Scientist: The target is the RNA-binding protein KhpA from Granulicella aggregans, and the site spans its strands and nearby helices and loops.

Target sequence: MTEAQIQSGSRGVDGTRQLLERVLLTLVSIPDEVRIQVLTVDDTTTFAVRVAPLDVSRVLGDDGRTVRAMRMILGAVGLRQKHRFILEVEENSE

Starting antibody Fv: VH: QVQLQQSGAELARPGASVKLSCKATGYTSTVVSTQWVKQRPGQGMEWIGAIGDGDDGTRYTQKFKGKATLTADKSSSTAFMQLRSLASEDSAVYYCARVVFIDQYSSSLYWGQGTTLTVSS VL: QAVVTQESALTTSPGETVTLTCRSSTGTKILFLRLNWVQEKPDHLFTGLIGGASKRMPGVPARFSGSLIGDKAALTITGAQTEDEAIYFCALAGFFRLVFGGGTKLTVL

Folding the sequences together gives this model.
């Protein structure tokens, strides 16, 4: 199998999760509280992100600008992978 | 179009348990969640919790941890909520709602018709 | 947790344009595209009107429109009708959480 035929840890759903995680860890002040739950049905994946409460506004950005940018990037990644990635930032933890 | 059919009205005694159901019809080809809401007369909407499609991942409001248990059966497209240790304050109308993503940015809500639960001694 | 605030009641007349608003009391930006408007009619009938802040749900009359105005979400009924008398909720509809406003009782006299 070629590298293109094997989804490495930096590609596919898990590779996309790792990309998202790296971005989140750069944005937050409490990296140990970053959690990403992965839910996949067919060719659609939702990343449900939890962060420390004080970090929610950092991840969202002014007027949702930051989370919108992350969703745009995930859209482009998904197009290349023929997959749909949905990003949800949870505003409250249980 | 998605339609949600909830189970019929329930009458229960204090201390009992009930299991409410919410069946979806009308296919979607995307990731969905089923969410549960309590409404008592003269009170606003109270969010209970949510479950992802196929019994994947749950969330609960702290008040309902230990009170409510959410499950789902992907093969029948049915979500369930069990309420245990019923008391008079559990008398309410319970709604299921389904969140469906239109695209990576937008979501839409579809509602069940509600199930009335009456807890009486 | 964010608290979402709505007018408690509004009164209008048939044919008038009325606007209901919704904002977060904690300063959380309401500009998420997860904002939904929901109509509650008698007998506990809930109908989704608007998803994605501005997208009309299938079968919803064209007189209903959603928009974002400043720090608020708005539901506008252009040419209100008597059957529009209802309670209107805004909701932030996330995958694992719904956050509701208190609802606006609209009276059409």
């Amino acid at each position: 199998m070629t590298e293109a035929q094997i989804q490495s840890g930096s590609r596919g759903v898990d590779g996309t999760r790792q990309l998202l995680e790296r971005v989140l860890l750069t944005l937050v002040s409490i990296p140990d509280e970053v959690r990403i739950q992965v839910l996949t049905v067919d060719d659609t994946t939702t990343f449900a992100v939890r962060v420390a409460p004080l970090d929610v506004s950092r991840v969202l950005g002014d007027d949702g600008r930051t989370v919108r940018a992350m969703r745009m990037i995930l859209g482009a990644v998904g197009l290349r992978q023929k997959h749909r990635f949905i990003l949800e930032v949870e505003e409250n933890s249980e | 179009q998605v339609q949600l059919q909830q189970s019929g009205a329930e009458l229960a005694r204090p201390g009992a348990s009930v299991k409410l159901s919410c069946k979806a019809t009308g296919y979607t080809s995307t990731v969905v969640s089923t969410q549960w809401v309590k409404q008592r007369p003269g009170q606003g909407m109270e969010w209970i919790g949510a479950i992802g499609d196929g019994d994947d991942g749950t969330r609960y409001t702290q008040k309902f941890k230990g009170k409510a248990t959410l499950t789902a059966d992907k093969s029948s497209s049915t979500a369930f909520m069990q309420l245990r240790s019923l008391a008079s304050e559990d008398s309410a109308v319970y709604y299921c709602a389904r969140v469906v993503f239109i695209d990576q940015y937008s979501s839409s809500l579809y509602w069940g018709q509600g199930t009335t639960l009456t807890v009486s001694s | 947790q964010a608290v979402v605030t709505q007018e408690s009641a509004l009164t209008t007349s048939p044919g008038e344009t009325v606007t209901l608003t919704c904002r977060s009391s904690t300063g959380t930006k309401i500009l998420f595209l997860r904002l939904n408007w929901v109509q509650e009619k008698p007998d506990h009938l809930f109908t989704g009107l608007i998803g994605g802040a501005s997208k009309r749900m299938p079968g919803v009359p064209a007189r209903f429109s959603g928009s974002l105005i400043g720090d608020k979400a708005a539901l506008t009924i252009t040419g209100a009708q008597t059957e529009d008398e209802a309670i209107y909720f805004c909701a932030l509809a996330g995958f694992f959480r719904l956050v509701f406003g208190g609802g606006t009782k609209l009276t059409v006299l």

Colleague: Each chain, heavy (HC) or light (LC), is numbered sequentially. All structures and binding effects here are computed predictions, not measurements.

Scientist: Take HC V31P with LC K29L and F32L. Val31 contacts target Val41 and Thr44, Lys29 grazes Asp63, and Phe32 meets Leu60 and Val67.

Colleague: This variant is predicted to improve binding and becomes the parent sequence. HC Pro31 adds target Leu39, Thr40 and Thr46, while LC Leu29 stays peripheral and Leu32 has no lasting contact. Proline's broader fit against the strands may contribute.

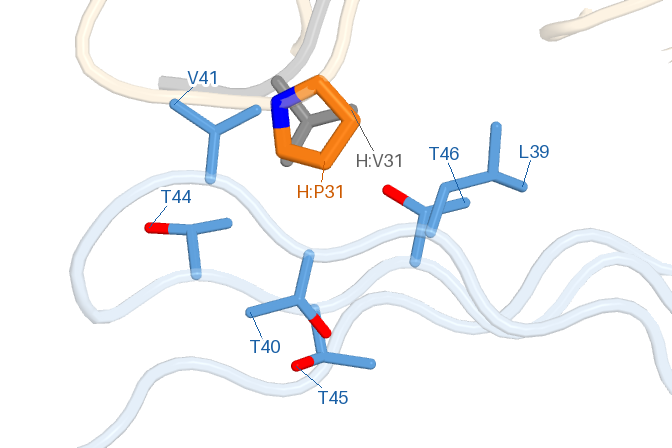
HC V31P near target Leu39, Val41 and Thr44, with the old side chain gray, the new orange and target residues blue. Only one of the repeated predictions is pictured each time, with dashes for its possible hydrogen bonds; the text goes by what most predictions agree on, which may be fewer bonds.

Scientist: What about HC T28Y and Q104V with LC T26N and L29H? Gln104, in CDR-H3, hydrogen-bonds to the target backbone at Arg71 and Phe85; the others make glancing contacts.

Colleague: The combination is inferior by the score. HC Val104 rests against target Arg71, but its side chain cannot hydrogen-bond. That may outweigh LC His29's new bond to target Glu91.

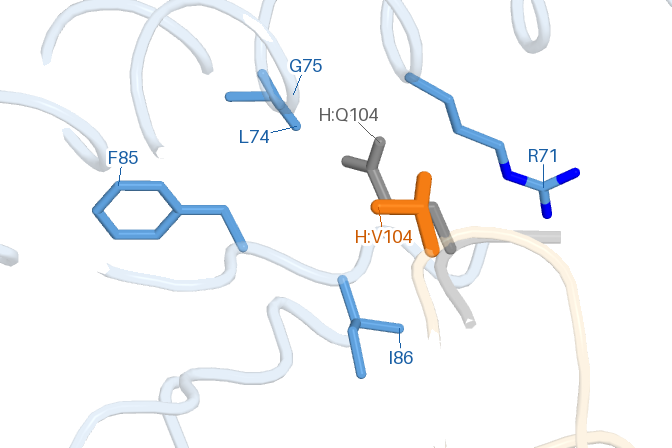
HC Q104V near target Arg71 and Phe85.

Scientist: And HC G52A, F101I, D103S and Q104D? Gly52 has no regular partner, Phe101 covers target Ile86 and Glu88, Asp103 brushes Ile86, and Gln104 bonds to the backbone.

Colleague: Together they are predicted to stabilize the complex, and all four carry forward. HC Asp104 forms a salt bridge with target Arg71 and a hydrogen bond to Leu87's backbone, while HC Ile101 keeps Ile86. Those polar contacts plausibly help, though no replacement is isolated.

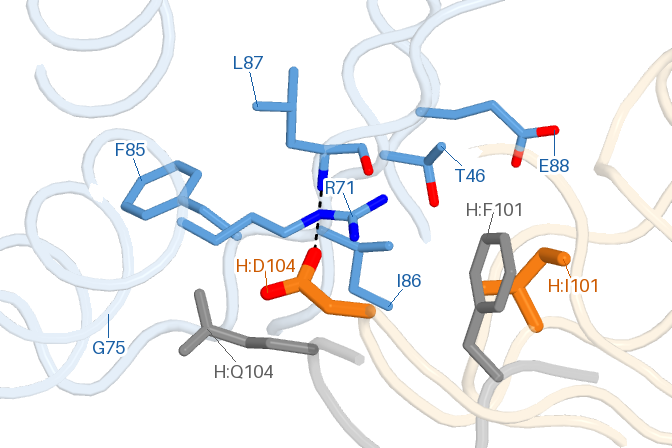
HC Q104D and F101I near target Arg71, Ile86 and Leu87.

Scientist: Consider HC T30F, T58K and R59D with LC L31D. Thr30 touches target Thr44, and CDR-H2's Arg59 engages Gln37, Arg50 and Glu90. The other two lack steady contacts.

Colleague: Predicted binding is greatly impaired. HC Asp59 pairs with target Arg50 but gives up Gln37 and Glu90, and HC Pro31 loses Thr40 and Thr44. Relieving the repulsion between arginines apparently cannot repay such losses.

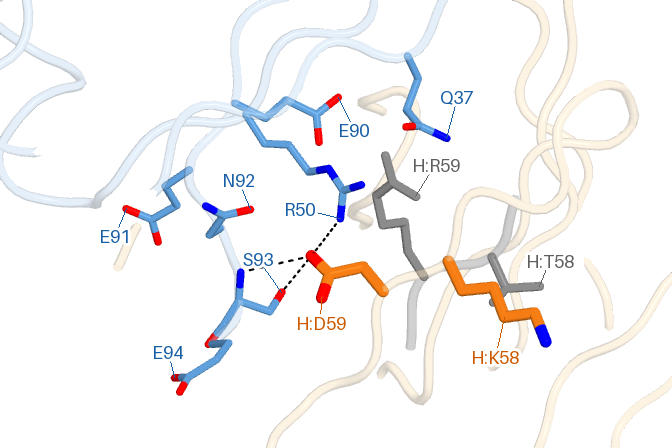
HC R59D and T58K near target Gln37, Arg50 and Glu90.

Scientist: How do HC T30A and Y105I fare with LC R34N? Thr30 meets target Thr44, Tyr105 lies against Arg71, and CDR-L1's Arg34 forms a salt bridge with Glu88.

Colleague: They are far inferior by the score. HC Ile105 and LC Asn34 both disengage, and HC Ala30 only skims target Val41. Leaving Glu88 without its positive partner is one likely cost.

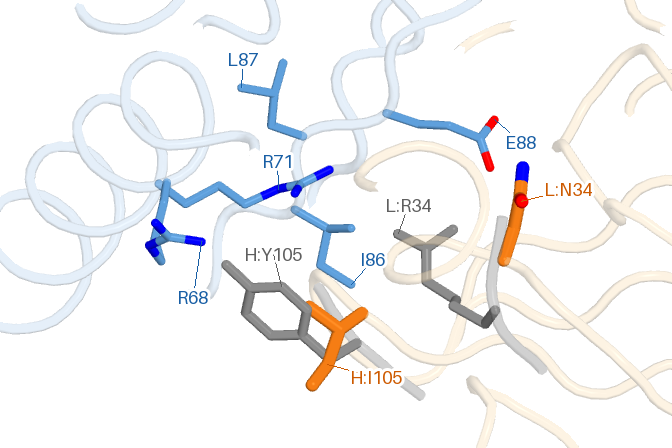
LC R34N and HC Y105I near target Arg71 and Glu88.

Scientist: Suppose LC R34F accompanies HC T28I. Arg34 pairs with target Glu88 near the like-charged Arg71, while Thr28 grazes Val41.

Colleague: That is predicted to destabilize the complex severely. LC Phe34 hardly reaches target Glu88, and HC Asp104 loses its salt bridge and backbone bond. Since HC Ile28 still just grazes Val41, the missing arginine is the likelier cause.

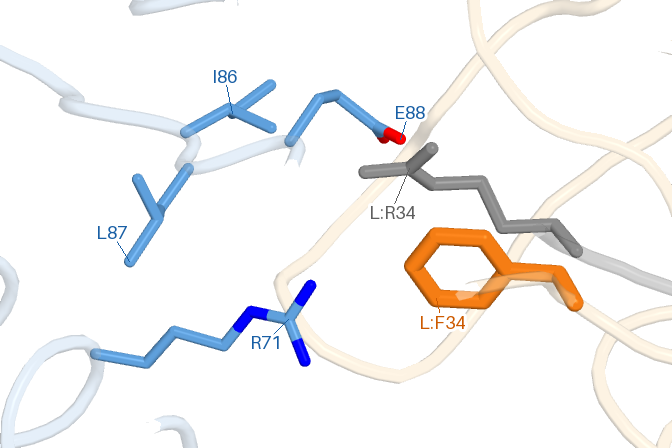
LC R34F near target Arg71 and Glu88.

Scientist: What of HC S29I and D104W? Ser29 lightly touches target Val41, Asp42 and Thr44; Asp104 holds Arg71 and Leu87's backbone.

Colleague: By the score, this variant is much inferior. HC Ile29 keeps the light contacts. Trp104 lies against target Arg71 without either polar interaction, and HC Tyr105 loses Arg71. A bulky ring seems ill suited to this polar spot.

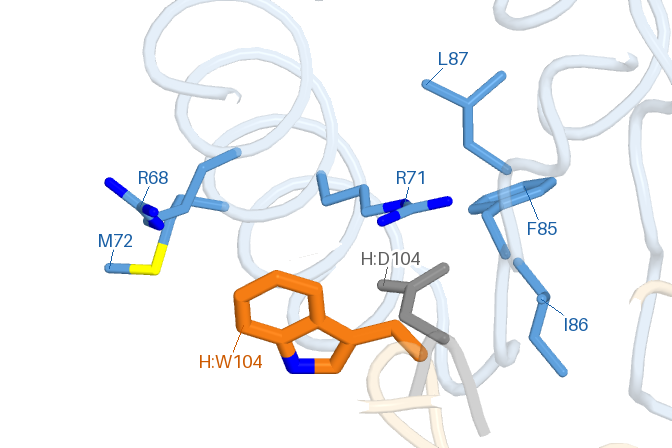
HC D104W near target Arg71 and Leu87.

Scientist: And HC G57D and D104N with LC F95I? Gly57 brushes target Gln37, Asp104 has those polar contacts, and CDR-L3's Phe95 meets Leu39 and Glu88.

Colleague: Predicted binding is essentially unchanged, so the parent sequence stays. HC Asn104 hydrogen-bonds to target Arg71 and Leu87's backbone, and LC Ile95 preserves phenylalanine's contacts. Hydrogen bonding at HC 104 may matter more than charge.

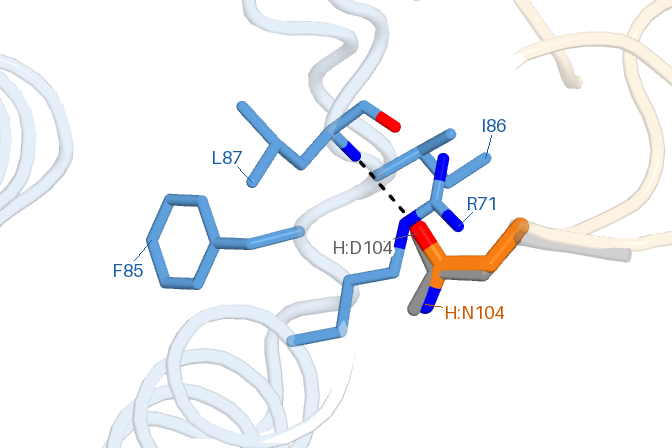
HC D104N near target Arg71 and Leu87.

Scientist: Take HC R59K and I101F. Arg59 engages target Gln37, Arg50 and Glu90, and Ile101 sits against Ile86.

Colleague: The pair is predicted to impair binding sharply, and no reliable binding orientation emerges, so contacts cannot explain it. Lysine may fail to reproduce arginine's multiple hydrogen bonds; Phe101 was already accommodated in the starting design.

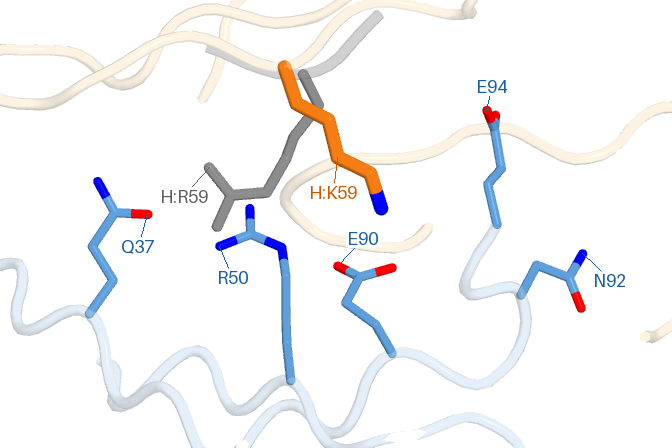
HC R59K near target Gln37, Arg50 and Glu90.

Scientist: What about HC T30S, D104Q and Y105R with LC F95L? The old residues contact target Thr44, Arg71 and Leu87, Arg71, and Leu39 and Glu88, respectively.

Colleague: The score is about level, and nothing carries forward. HC Gln104 keeps the bond to target Leu87, and LC Leu95 keeps Leu39 and the main-chain bond to Glu88. HC Arg105 disengages, suggesting that tyrosine's contact is dispensable here.

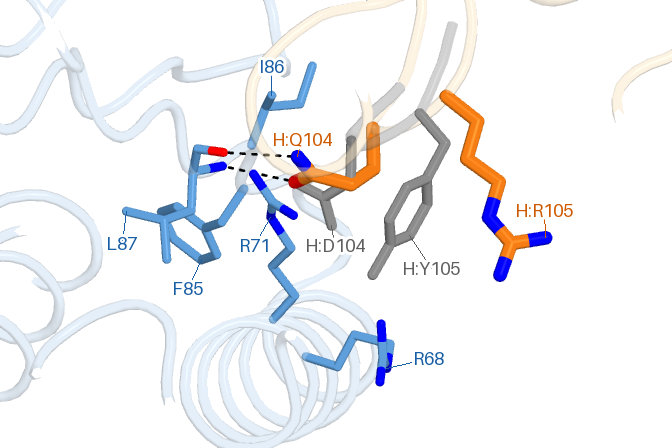
HC D104Q and Y105R near target Arg71 and Leu87.

Scientist: And HC T30Y with LC L31I? Thr30 touches target Thr44, while Leu31 has no consistent partner.

Colleague: The complex's predicted stability hardly changes, and the parent sequence remains. HC Tyr30 trades target Thr44 for Arg84, perhaps an even exchange, and LC Ile31 stays unengaged.

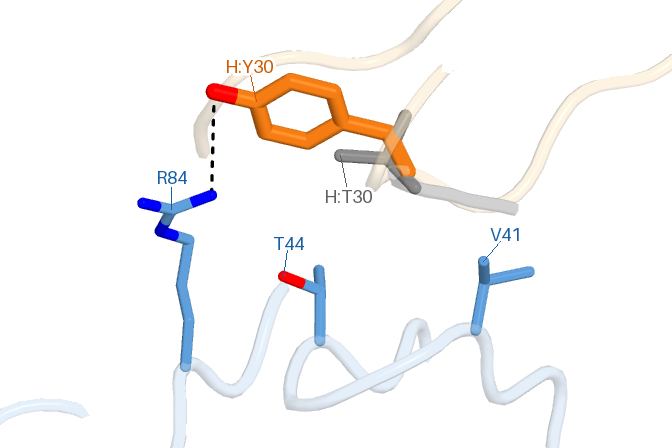
HC T30Y near target Thr44 and Arg84.

Scientist: Consider HC T30F, P31M and I102Q. Thr30 meets target Thr44, Pro31 spans Leu39 to Val41 plus Thr44, and Ile102 makes a main-chain bond to Arg84.

Colleague: These are predicted to destabilize the complex, and the antibody shifts position. HC Phe30 and Gln102 contact target Arg84, Met31 exchanges Leu39 and Thr40 for Thr45 and Ile86, and Asp104 loses Arg71. The longer, flexible methionine may disturb the seating.

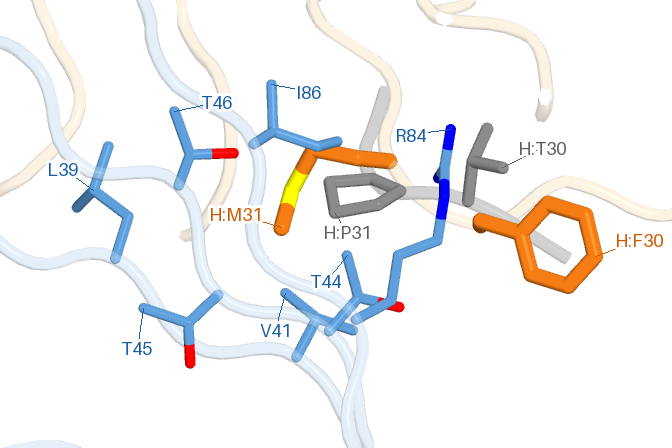
HC P31M and T30F near target Val41, Thr44 and Arg84, with the old binder overlaid on the new pose.

Scientist: How about HC P31L and S103I with LC F95Y? Pro31 covers that same patch, Ser103 skims target Arg84 and Ile86, and Phe95 meets Leu39 and Glu88.

Colleague: This variant is greatly inferior by the score, with no trustworthy placement on the target. All three side chains grow, so crowding is conceivable, but there are no contacts to confirm it.

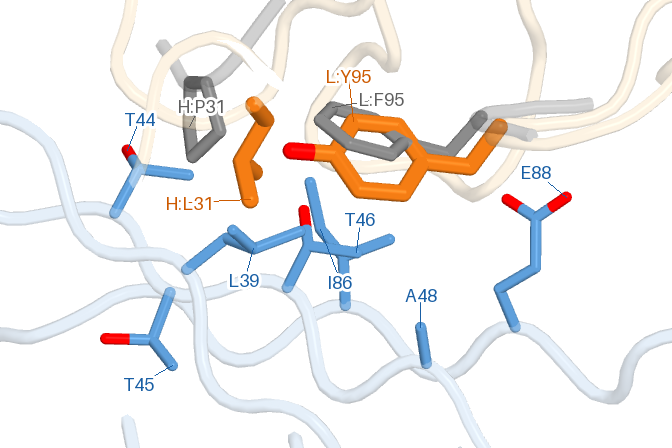
HC P31L and LC F95Y near target Leu39, Thr44 and Glu88, with the variant overlaid on the earlier design's pose.

Scientist: What happens with HC V32S and LC F95I? Val32 makes no sustained contact; Phe95 touches target Leu39 and Glu88.

Colleague: They are predicted to improve binding and enter the parent sequence. LC Ile95 retains those contacts and HC Ser32 makes none. Elsewhere, HC Asp104 gains target Ile86, LC Leu29 gains Glu91, and LC Leu31 gains Leu60. The benefit may be indirect, since F95I also appeared in a neutral variant.

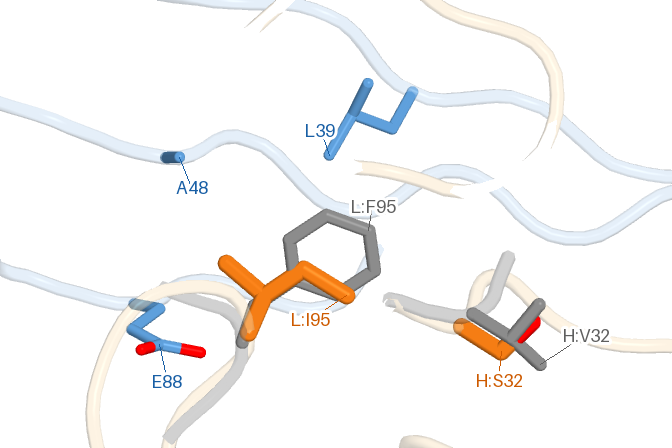
LC F95I and HC V32S, with target Leu39, Ala48 and Glu88.

Scientist: And LC L32I with R34G? Leu32 now nestles among target Val56, Leu60, Val89 and Glu91, and Arg34 pairs with Glu88.

Colleague: Binding is predicted to be impaired. LC Ile32 gains a main-chain bond to target Arg71 but keeps only Leu60 of those four, and LC Gly34 makes no salt bridge. Both losses probably count.

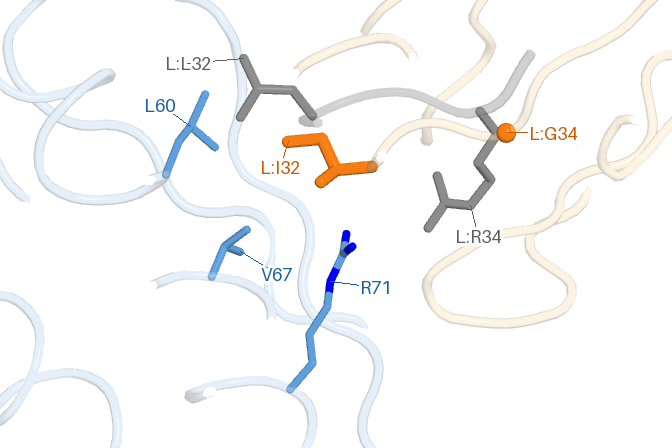
LC L32I and R34G near target Leu60 and Arg71, with the old binder overlaid on the new pose.

Scientist: Which design is best overall?

Colleague: The one carrying HC V31P, V32S, G52A, F101I, D103S and Q104D with LC K29L, F32L and F95I. It is far superior to the start by the score, and its interface is confidently predicted.

Final sequence: VH: QVQLQQSGAELARPGASVKLSCKATGYTSTPSSTQWVKQRPGQGMEWIGAIADGDDGTRYTQKFKGKATLTADKSSSTAFMQLRSLASEDSAVYYCARVVIISDYSSSLYWGQGTTLTVSS VL: QAVVTQESALTTSPGETVTLTCRSSTGTLILLLRLNWVQEKPDHLFTGLIGGASKRMPGVPARFSGSLIGDKAALTITGAQTEDEAIYFCALAGIFRLVFGGGTKLTVL

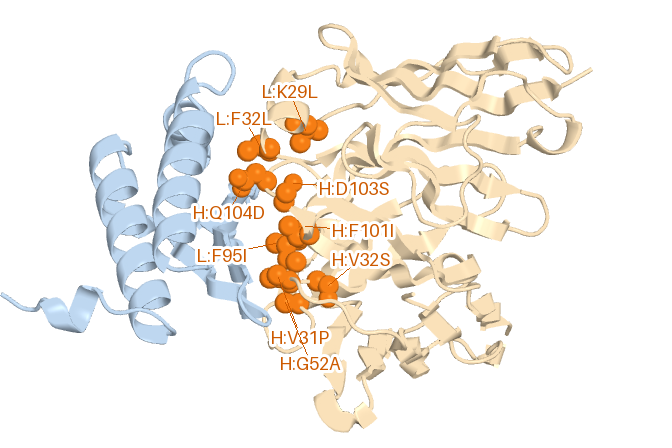
The final complex, with target pale blue, binder pale orange and side chains differing from the start as orange spheres.

Scientist: So what does this target want?

Colleague: The predictions favor arginine at LC 34 for target Glu88, and at HC 59 for Gln37 and Glu90. HC 104 suits aspartate, asparagine or glutamine, bridging target Arg71 and Leu87's backbone.

Nonpolar contacts complete the modelled interface: HC Pro31 and LC Ile95 and Phe96 around target Leu39, HC Ile101 on Ile86, and LC Leu32 against Val56, Leu60 and Val89.

The predictions argue against replacing either arginine, putting hydrophobic residues at HC 104, or enlarging HC Pro31, though each inference rests on replacements made in combination.